User: The target is an ankyrin repeat protein from Ancylostoma: MVDQQDNNQETPMHLVCHNGYMEAVSLLHEFGARLDILDEEERVSLHRAASEGQTAVVRQLVKWDKRLMVHKDEHGNTPLHLAAEYGKGLCYE

The starting antibody Fv, numbered sequentially along each chain, is: VH: EVQLVQSGAEVKKPGASVKVSCKASGFDITEYLIHWVRQRPGQGLEWIGWILPKKGKTMFDPKFQGKARITVDASISTAYLELSRLRSDDTAVYYCSRLLKSYWGQGTLVTVSS VL: AVVMTQTPLSLPVTLGQPASISCKSSQSYSNDLDYNLLNWFQQRPGQSPKRLIYLTSSRISGVPDRFSGSGSGTDFTLKISRVEAEDLGVYYCWQDFGGVYTFGQGTKLEIK

Here is the predicted structure of the unmutated complex.
């Protein structure tokens, strides 16, 4: 199943968004993968892409479903909050 | 497994204070919003507030501002709700919760009567 | 402060028939992002509340597709296309407005 969740409630889309595999992201979406499935921490795939600085994936997900930009995970963070945290890590390197 | 275990029922007089505890197991209590919700007899759910211990932040429904205080003792993985200046209409079952994931404590009945 | 108003507060139903619950907020958190963060809880008798719907229309995994959410701005609806016995209980809408969570009064779905 395209949206089958693992033991951490992650779908294939969560994983490919986390890793920035744009071709796989596009393929899963073409096969009807949902962008709004919540993982164990209440994160959608956009949170996973944002937390890893996967900018191309972030842009594509937002084009497909803008609602995801404002969704807060269980910690109260939107994808934008997670993208900012990623940027701080890069600045200190 | 996630568990939230609350302290036992309390009987209080009007004007008193009460402090309800909520012990967490199966997760790090400092990493998540811990919510407090009450249900008065015959009524629906009322949100009181949350705490995010990692960031030292709390939030309350305006009607509980100045009446409710939420704290966490991370060393014993326990959240607390303290209510002051109790009135008879504060009689309710009080719940702690990781609300979004639908993890709930068993509830604590607080009865306020003269 | 934002108030969430549900109608009806009690909804008698016949099994197999549709049901519809309205939720209205006293104001919209209007900005360029158009917040549609409405959620629905289901509380079956003797059980803790469980989330059914988030982001106005997204179903939690495992929730049957006979449940659908819709709406925008201040007006939202939960629909059940064919009520089953397991659907009986109390339904709450709720939103997070700047960190403040606000619940509707609840709608009790019960047999006629």
């Amino acid at each position: 199943m395209v949206d089958q969740q693992d033991n951490n409630q992650e779908t294939p889309m969560h994983l490919v968004c986390h890793n920035g595999y744009m071709e796989a992201v596009s393929l899963l979406h073409e096969f009807g993968a949902r962008l709004d499935i919540l993982d164990e921490e209440e994160r959608v795939s956009l949170h996973r892409a944002a937390s890893e600085g996967q900018t191309a994936v972030v842009r594509q997900l937002v084009k497909w479903d803008k609602r995801l930009m404002v969704h807060k995970d269980e910690h109260g963070n939107t994808p934008l909050h997670l993208a900012a945290e990623y940027g701080k890590g890069l600045c200190y390197e | 497994e996630v568990q939230l275990v609350q302290s036992g029922a309390e009987v209080k007089k009007p004007g008193a204070s009460v402090k309800v505890s909520c012990k967490a197991s199966g997760f790090d209590i400092t990493e998540y919003l811990i919510h407090w919700v009450r249900q008065r007899p015959g009524q629906g759910l009322e949100w009181i507030g949350w705490i995010l211990p990692k960031k030292g932040k709390t939030m309350f429904d305006p009607k509980f501002q100045g009446k409710a205080r939420i704290t966490v003792d991370a060393s014993i993985s326990t959240a607390y709700l303290e209510l002051s200046r109790l009135r008879s209409d504060d009689t309710a079952v009080y719940y702690c919760s990781r609300l979004l994931k639908s993890y709930w404590g068993q509830g604590t009945l607080v009865t306020v009567s003269s | 402060a934002v108030v969430m108003t549900q109608t009806p507060l009690s909804l008698p139903v016949t099994l197999g028939q549709p049901a519809s619950i309205s939720c209205k907020s006293s104001q919209s958190y209007s900005n360029d992002l158009d917040y549609n963060l409405l959620n629905w809880f289901q509380q079956r008798p003797g059980q803790s509340p469980k989330r059914l719907i988030y982001l106005t229309s997204s179903r939690i995994s495992g929730v049957p597709d006979r449940f659908s959410g819709s709406g925008s701005g201040t007006d939202f609806t939960l629909k059940i296309s064919r009520v089953e016995a397991e659907d009986l209980g109390v339904y709450y809408c709720w939103q997070d407005f700047g960190g403040v969570y606000t619940f509707g009064q609840g709608t009790k779905l019960e047999i006629k």

Reply: All structures and binding effects here are computed predictions, not measurements.

User: Is it fair to say that the heavy Arg98→Lys mutant outperforms the starting design?

Reply: No, predicted binding is on par. In CDR-H3, lysine keeps arginine's salt bridge to target Glu74, suggesting that either positive side chain serves. Heavy Lys101 and light Tyr54 lose some contacts at little apparent cost. The starting design remains the template, the best so far.

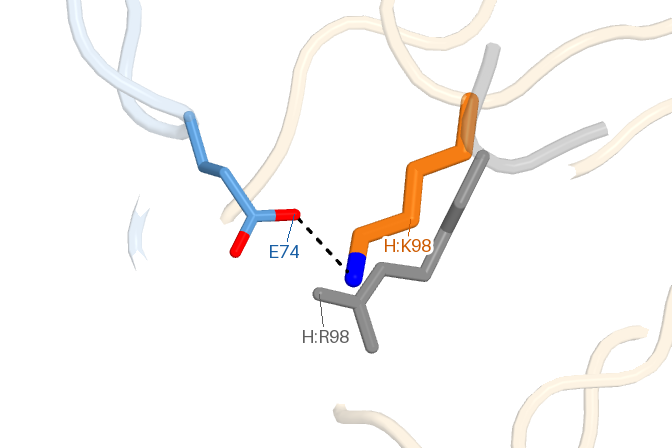
Heavy Arg98→Lys beside target Glu74, with the old side chain gray, the new one orange and target residues blue. These views use one predicted model apiece and draw its polar contacts as dashes; the discussion ignores those that don't recur across predictions.

User: In what direction, if any, would light Asp96→Tyr move binding?

Reply: Sharply downward, by prediction. This CDR-L3 aspartate forms a salt bridge with target Lys72. With a bulky, neutral tyrosine there, the antibody cannot be placed reliably on the target. Lost charge, added bulk or both could be responsible.

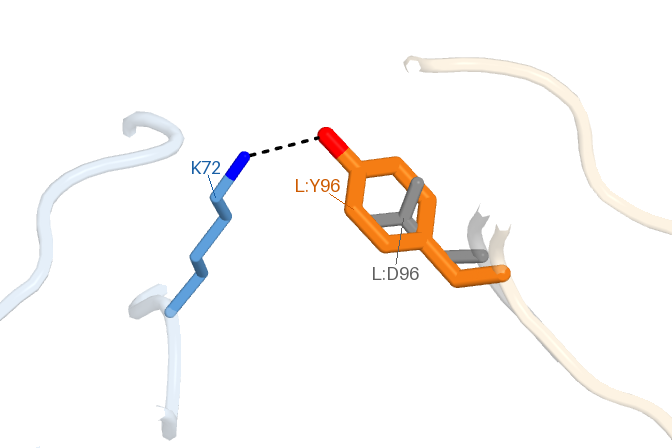
Light Asp96→Tyr beside target Lys72.

User: Light Tyr54→Ser: good idea or bad idea for binding?

Reply: Bad idea; predicted binding drops steeply. This framework tyrosine hydrogen-bonds to the backbone of target Asp36 and rests against Asp36 and Leu38. The mutant has no dependable binding geometry, probably because serine keeps a hydroxyl but lacks the ring's reach and surface.

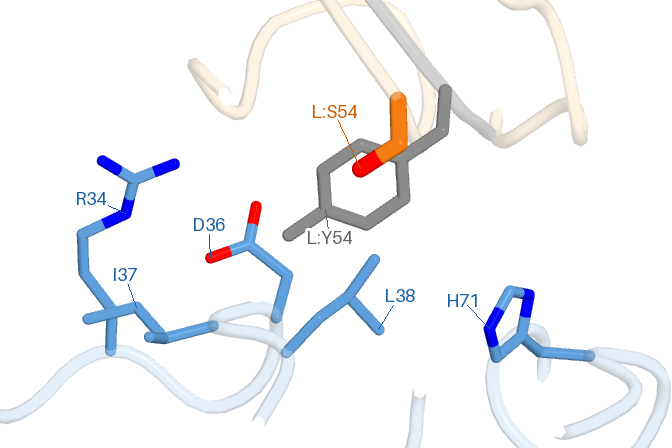
Light Tyr54→Ser with target Asp36, Leu38 and their neighbors.

User: I'm tempted to drop heavy Lys101→Asn. Would I miss a better binder?

Reply: No, drop it; modelled binding declines. This CDR-H3 lysine forms a salt bridge with target Glu42, hydrogen-bonds to Gln9 and the Asp39 backbone, and lies against Glu40 and Glu42. Asparagine touches Glu42 and Glu74 and hydrogen-bonds to the latter, but a short, neutral amide seems a poorer match for this acidic patch.

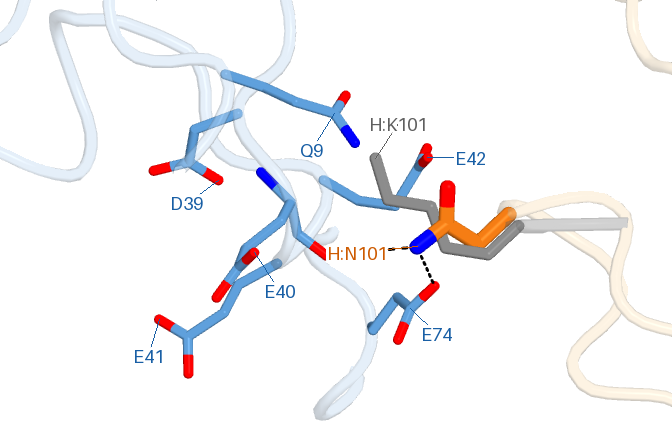
Heavy Lys101→Asn among target Gln9, Asp39, Glu40, Glu42 and Glu74.

User: Is light Leu55→Tyr expected to increase affinity?

Reply: No, a decrease is expected. In CDR-L2, leucine nestles against target Arg67 and His71, with a backbone hydrogen bond to Arg67. Tyrosine meets Leu68 instead, and light Ser58 also loses its hydrogen bond to Arg67. The ring may be too large for leucine's niche.

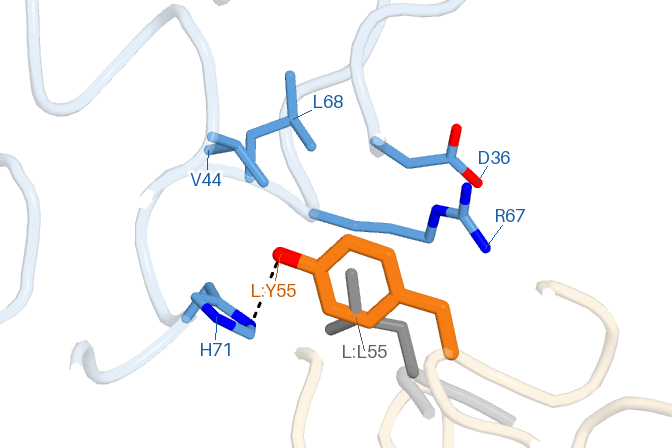
Light Leu55→Tyr near target Arg67, Leu68 and His71.

User: Describe the change in predicted affinity from heavy Arg98→Leu.

Reply: Predicted affinity falls a long way. Leucine cannot form the salt bridge to target Glu74, and no trustworthy complex emerges. Since lysine is tolerated, positive charge looks like the important feature. The template is still the starting design.

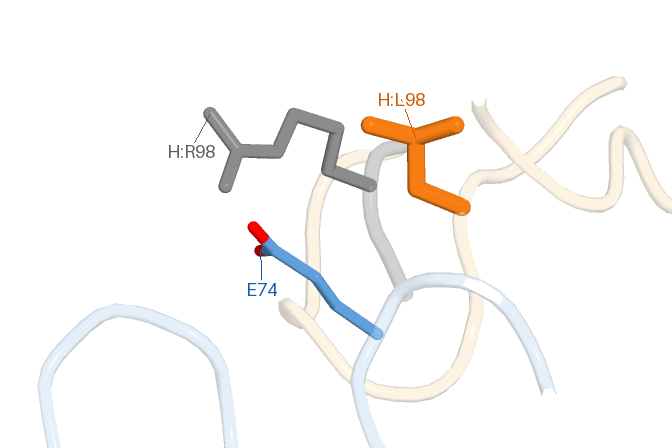
Heavy Arg98→Leu beside target Glu74.

User: Does the light Leu37→Val mutant outperform the template?

Reply: Yes, it is predicted to bind better. In CDR-L1, leucine contacts target Val70, while valine contacts both Val70 and Arg67. Light Tyr35 also gains contact with target Lys66, although light Ser61 loses its hydrogen bond to target Gln5. The shorter side chain may let the loop settle closer to this helix. This mutant becomes the template.

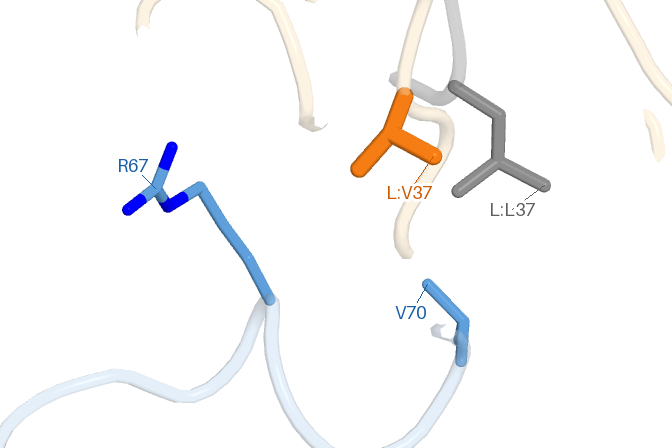
Light Leu37→Val beside target Arg67 and Val70.

User: Which way, if any, would heavy Leu100→Gln move binding?

Reply: Predicted binding stays put. This CDR-H3 position trades packing against target Glu42 for a hydrogen bond to the Lys72 backbone, apparently an even exchange. The template keeps leucine.

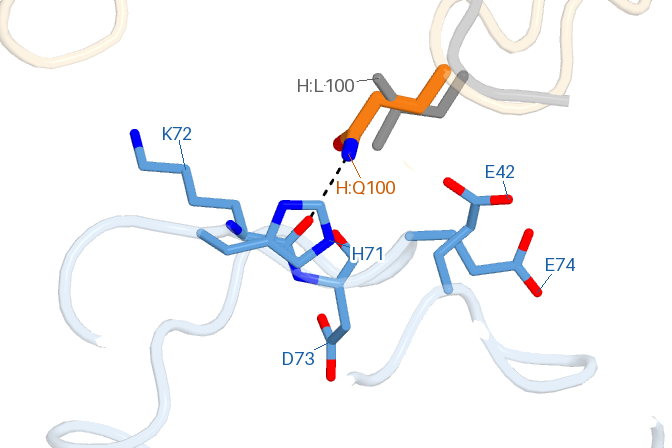
Heavy Leu100→Gln with target Glu42, Lys72 and their neighbors.

User: Heavy Leu33→Tyr together with light Tyr35→Val: good idea or bad?

Reply: Good idea; predicted affinity rises. In CDR-H1, leucine only grazes target Glu74 and Gly76, whereas tyrosine lies across Glu74, His75 and Gly76. In CDR-L1, the old tyrosine contacts target Lys66 and Arg67, and valine contacts Lys66 and Val70. The new ring may fill spare room while valine finds a nonpolar partner, but neither substitution can be credited alone. Both enter the template.

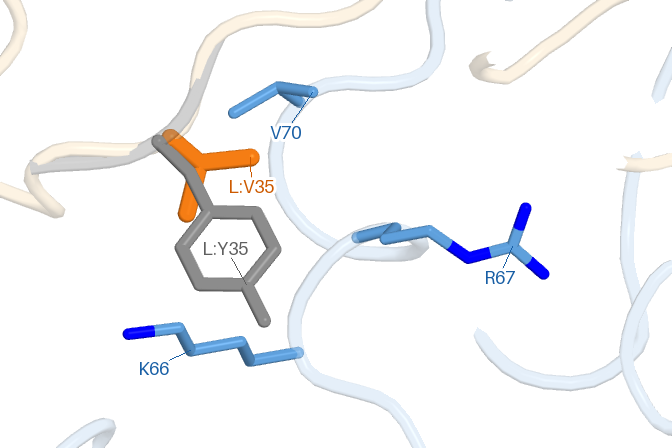
Light Tyr35→Val beside target Lys66, Arg67 and Val70.

User: Would skipping light Val35→Met mean missing a better binder?

Reply: No, it is predicted to bind about the same. Methionine keeps the contact with target Val70 but not Lys66, and light Val37 loses touch with target Arg67. Either nonpolar side chain seems adequate beside Val70. Valine stays.

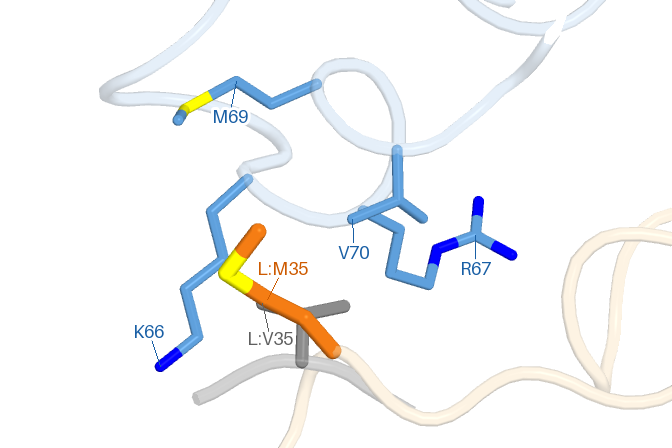
Light Val35→Met near target Lys66, Arg67, Met69 and Val70.

User: Should I expect light Asp34→Gly to increase affinity?

Reply: No real change is expected. Neither residue at this CDR-L1 position holds a consistent target contact. Heavy Lys101 gains a hydrogen bond to the backbone of target Glu40 without evident benefit, and the template is unchanged.

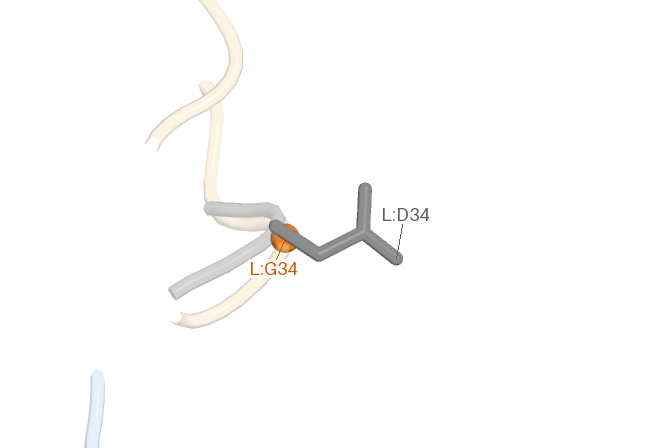
Light Asp34→Gly, with no target residue near enough to draw.

User: What happens to predicted affinity with heavy Arg98→Met?

Reply: Predicted affinity falls. The arginine's salt bridge to target Glu74 disappears, and methionine finds no lasting contact. Heavy Lys101 pairs with Glu74 instead but gives up its hydrogen bond to the target Asp39 backbone. Heavy Tyr33 also loses contact with Glu74, and heavy Leu100 with target Glu42. As with leucine, a neutral side chain seems unable to replace the charge. Arginine stays.

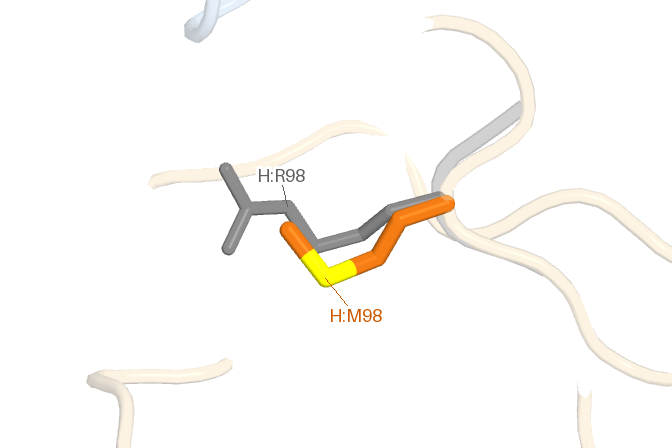
Heavy Arg98→Met, with the old binder overlaid on the new pose and no target residue near enough to draw.

User: On the current template, does heavy Leu100→Gln give a better binder?

Reply: Yes, it outperforms the template in the prediction and replaces it. Leucine rests against target Glu42, while glutamine only brushes Glu42, Lys72, Asp73 and Glu74. Neighboring heavy Lys101 shifts its hydrogen bond from the backbone of target Asp39 to that of Glu40, and its packing from Glu40 to Glu74, which heavy Tyr33 stops touching.

A polar amide may suit these charged surroundings, but the contacts do not clearly explain the gain. The same substitution is neutral without heavy Tyr33 and light Val35, so its value appears to depend on context.

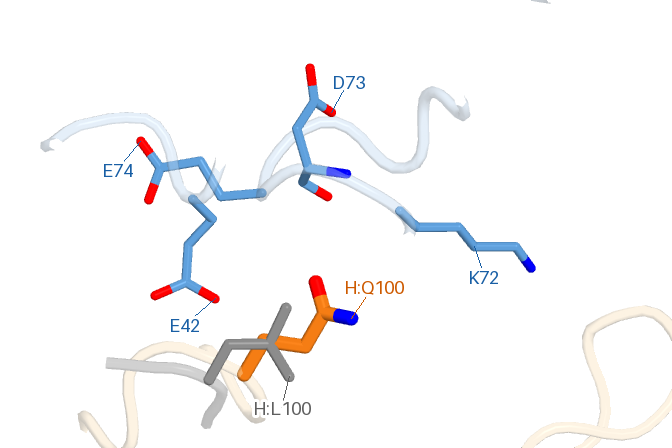
Heavy Leu100→Gln among target Glu42, Lys72, Asp73 and Glu74.

User: In what direction, if any, would heavy Thr58→Ile move binding?

Reply: In neither; computed binding stays level. This CDR-H2 position has no stable target contact before or after. Elsewhere, heavy Lys55 and light Arg59 gain hydrogen bonds to target Asn77 and Arg34 respectively, while heavy Tyr33 loses contact with target His75. Threonine stays.

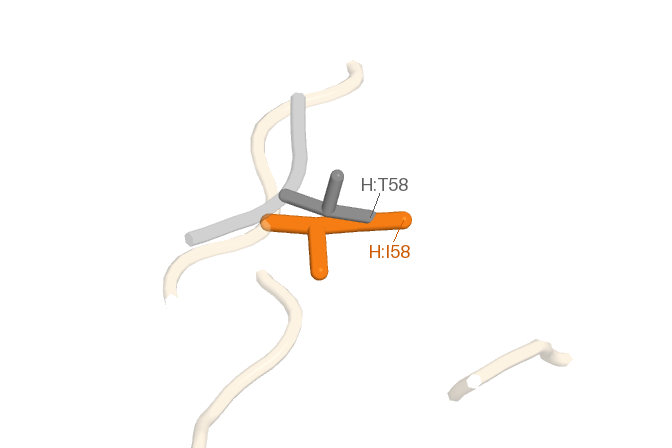
Heavy Thr58→Ile, with no target residue near enough to draw.

User: Light Leu33→Asp: good idea or bad?

Reply: Neither, really; predicted binding holds steady. This CDR-L1 leucine leans on target Met69, whereas aspartate has no regular partner. Light Asp32 gains a salt bridge to target Lys66 and light Asp34 packs against that lysine, which may offset the loss. The template keeps leucine.

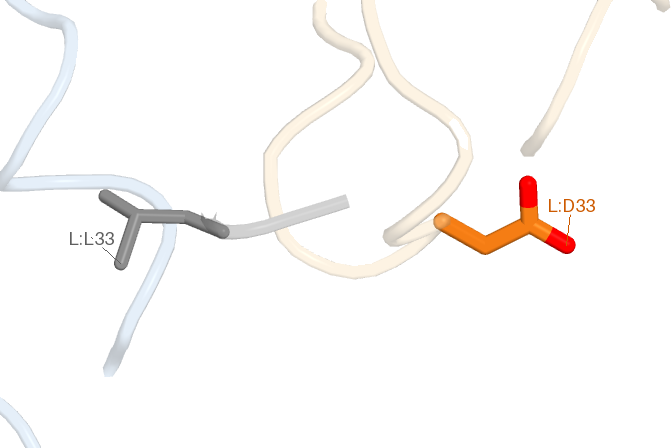
Light Leu33→Asp, with the old binder overlaid on the new pose and no target residue near enough to draw.

User: Which design is best overall?

Reply: The one carrying heavy Leu33→Tyr and Leu100→Gln with light Tyr35→Val and Leu37→Val. Its interface is confidently modelled, and it is predicted to bind far better than the start: VH: EVQLVQSGAEVKKPGASVKVSCKASGFDITEYYIHWVRQRPGQGLEWIGWILPKKGKTMFDPKFQGKARITVDASISTAYLELSRLRSDDTAVYYCSRLQKSYWGQGTLVTVSS VL: AVVMTQTPLSLPVTLGQPASISCKSSQSYSNDLDVNVLNWFQQRPGQSPKRLIYLTSSRISGVPDRFSGSGSGTDFTLKISRVEAEDLGVYYCWQDFGGVYTFGQGTKLEIK

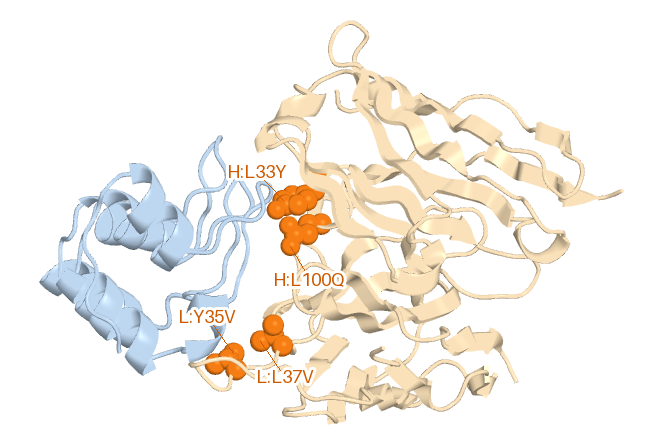
The final complex, with the target pale blue, the binder pale orange and side chains that differ from the start as orange spheres.

User: What does this target want from a binder?

Reply: The predictions favor matched charges: a positive side chain at heavy 98 for target Glu74, lysine at heavy 101 for target Glu42 (which light Arg51 also pairs with), and aspartate at light 96 for target Lys72. They also favor tyrosine at light 54 against target Asp36 and Leu38, and leucine at light 55 against target Arg67 and His71.

Around that core, they prefer compact valine at light 37 by the target's Val70 helix, valine at light 35 combined with tyrosine at heavy 33, and, in that setting, polar glutamine at heavy 100. They argue against removing the charge at heavy 98, heavy 101 or light 96, shrinking light 54 to serine, or putting a bulky ring at light 55.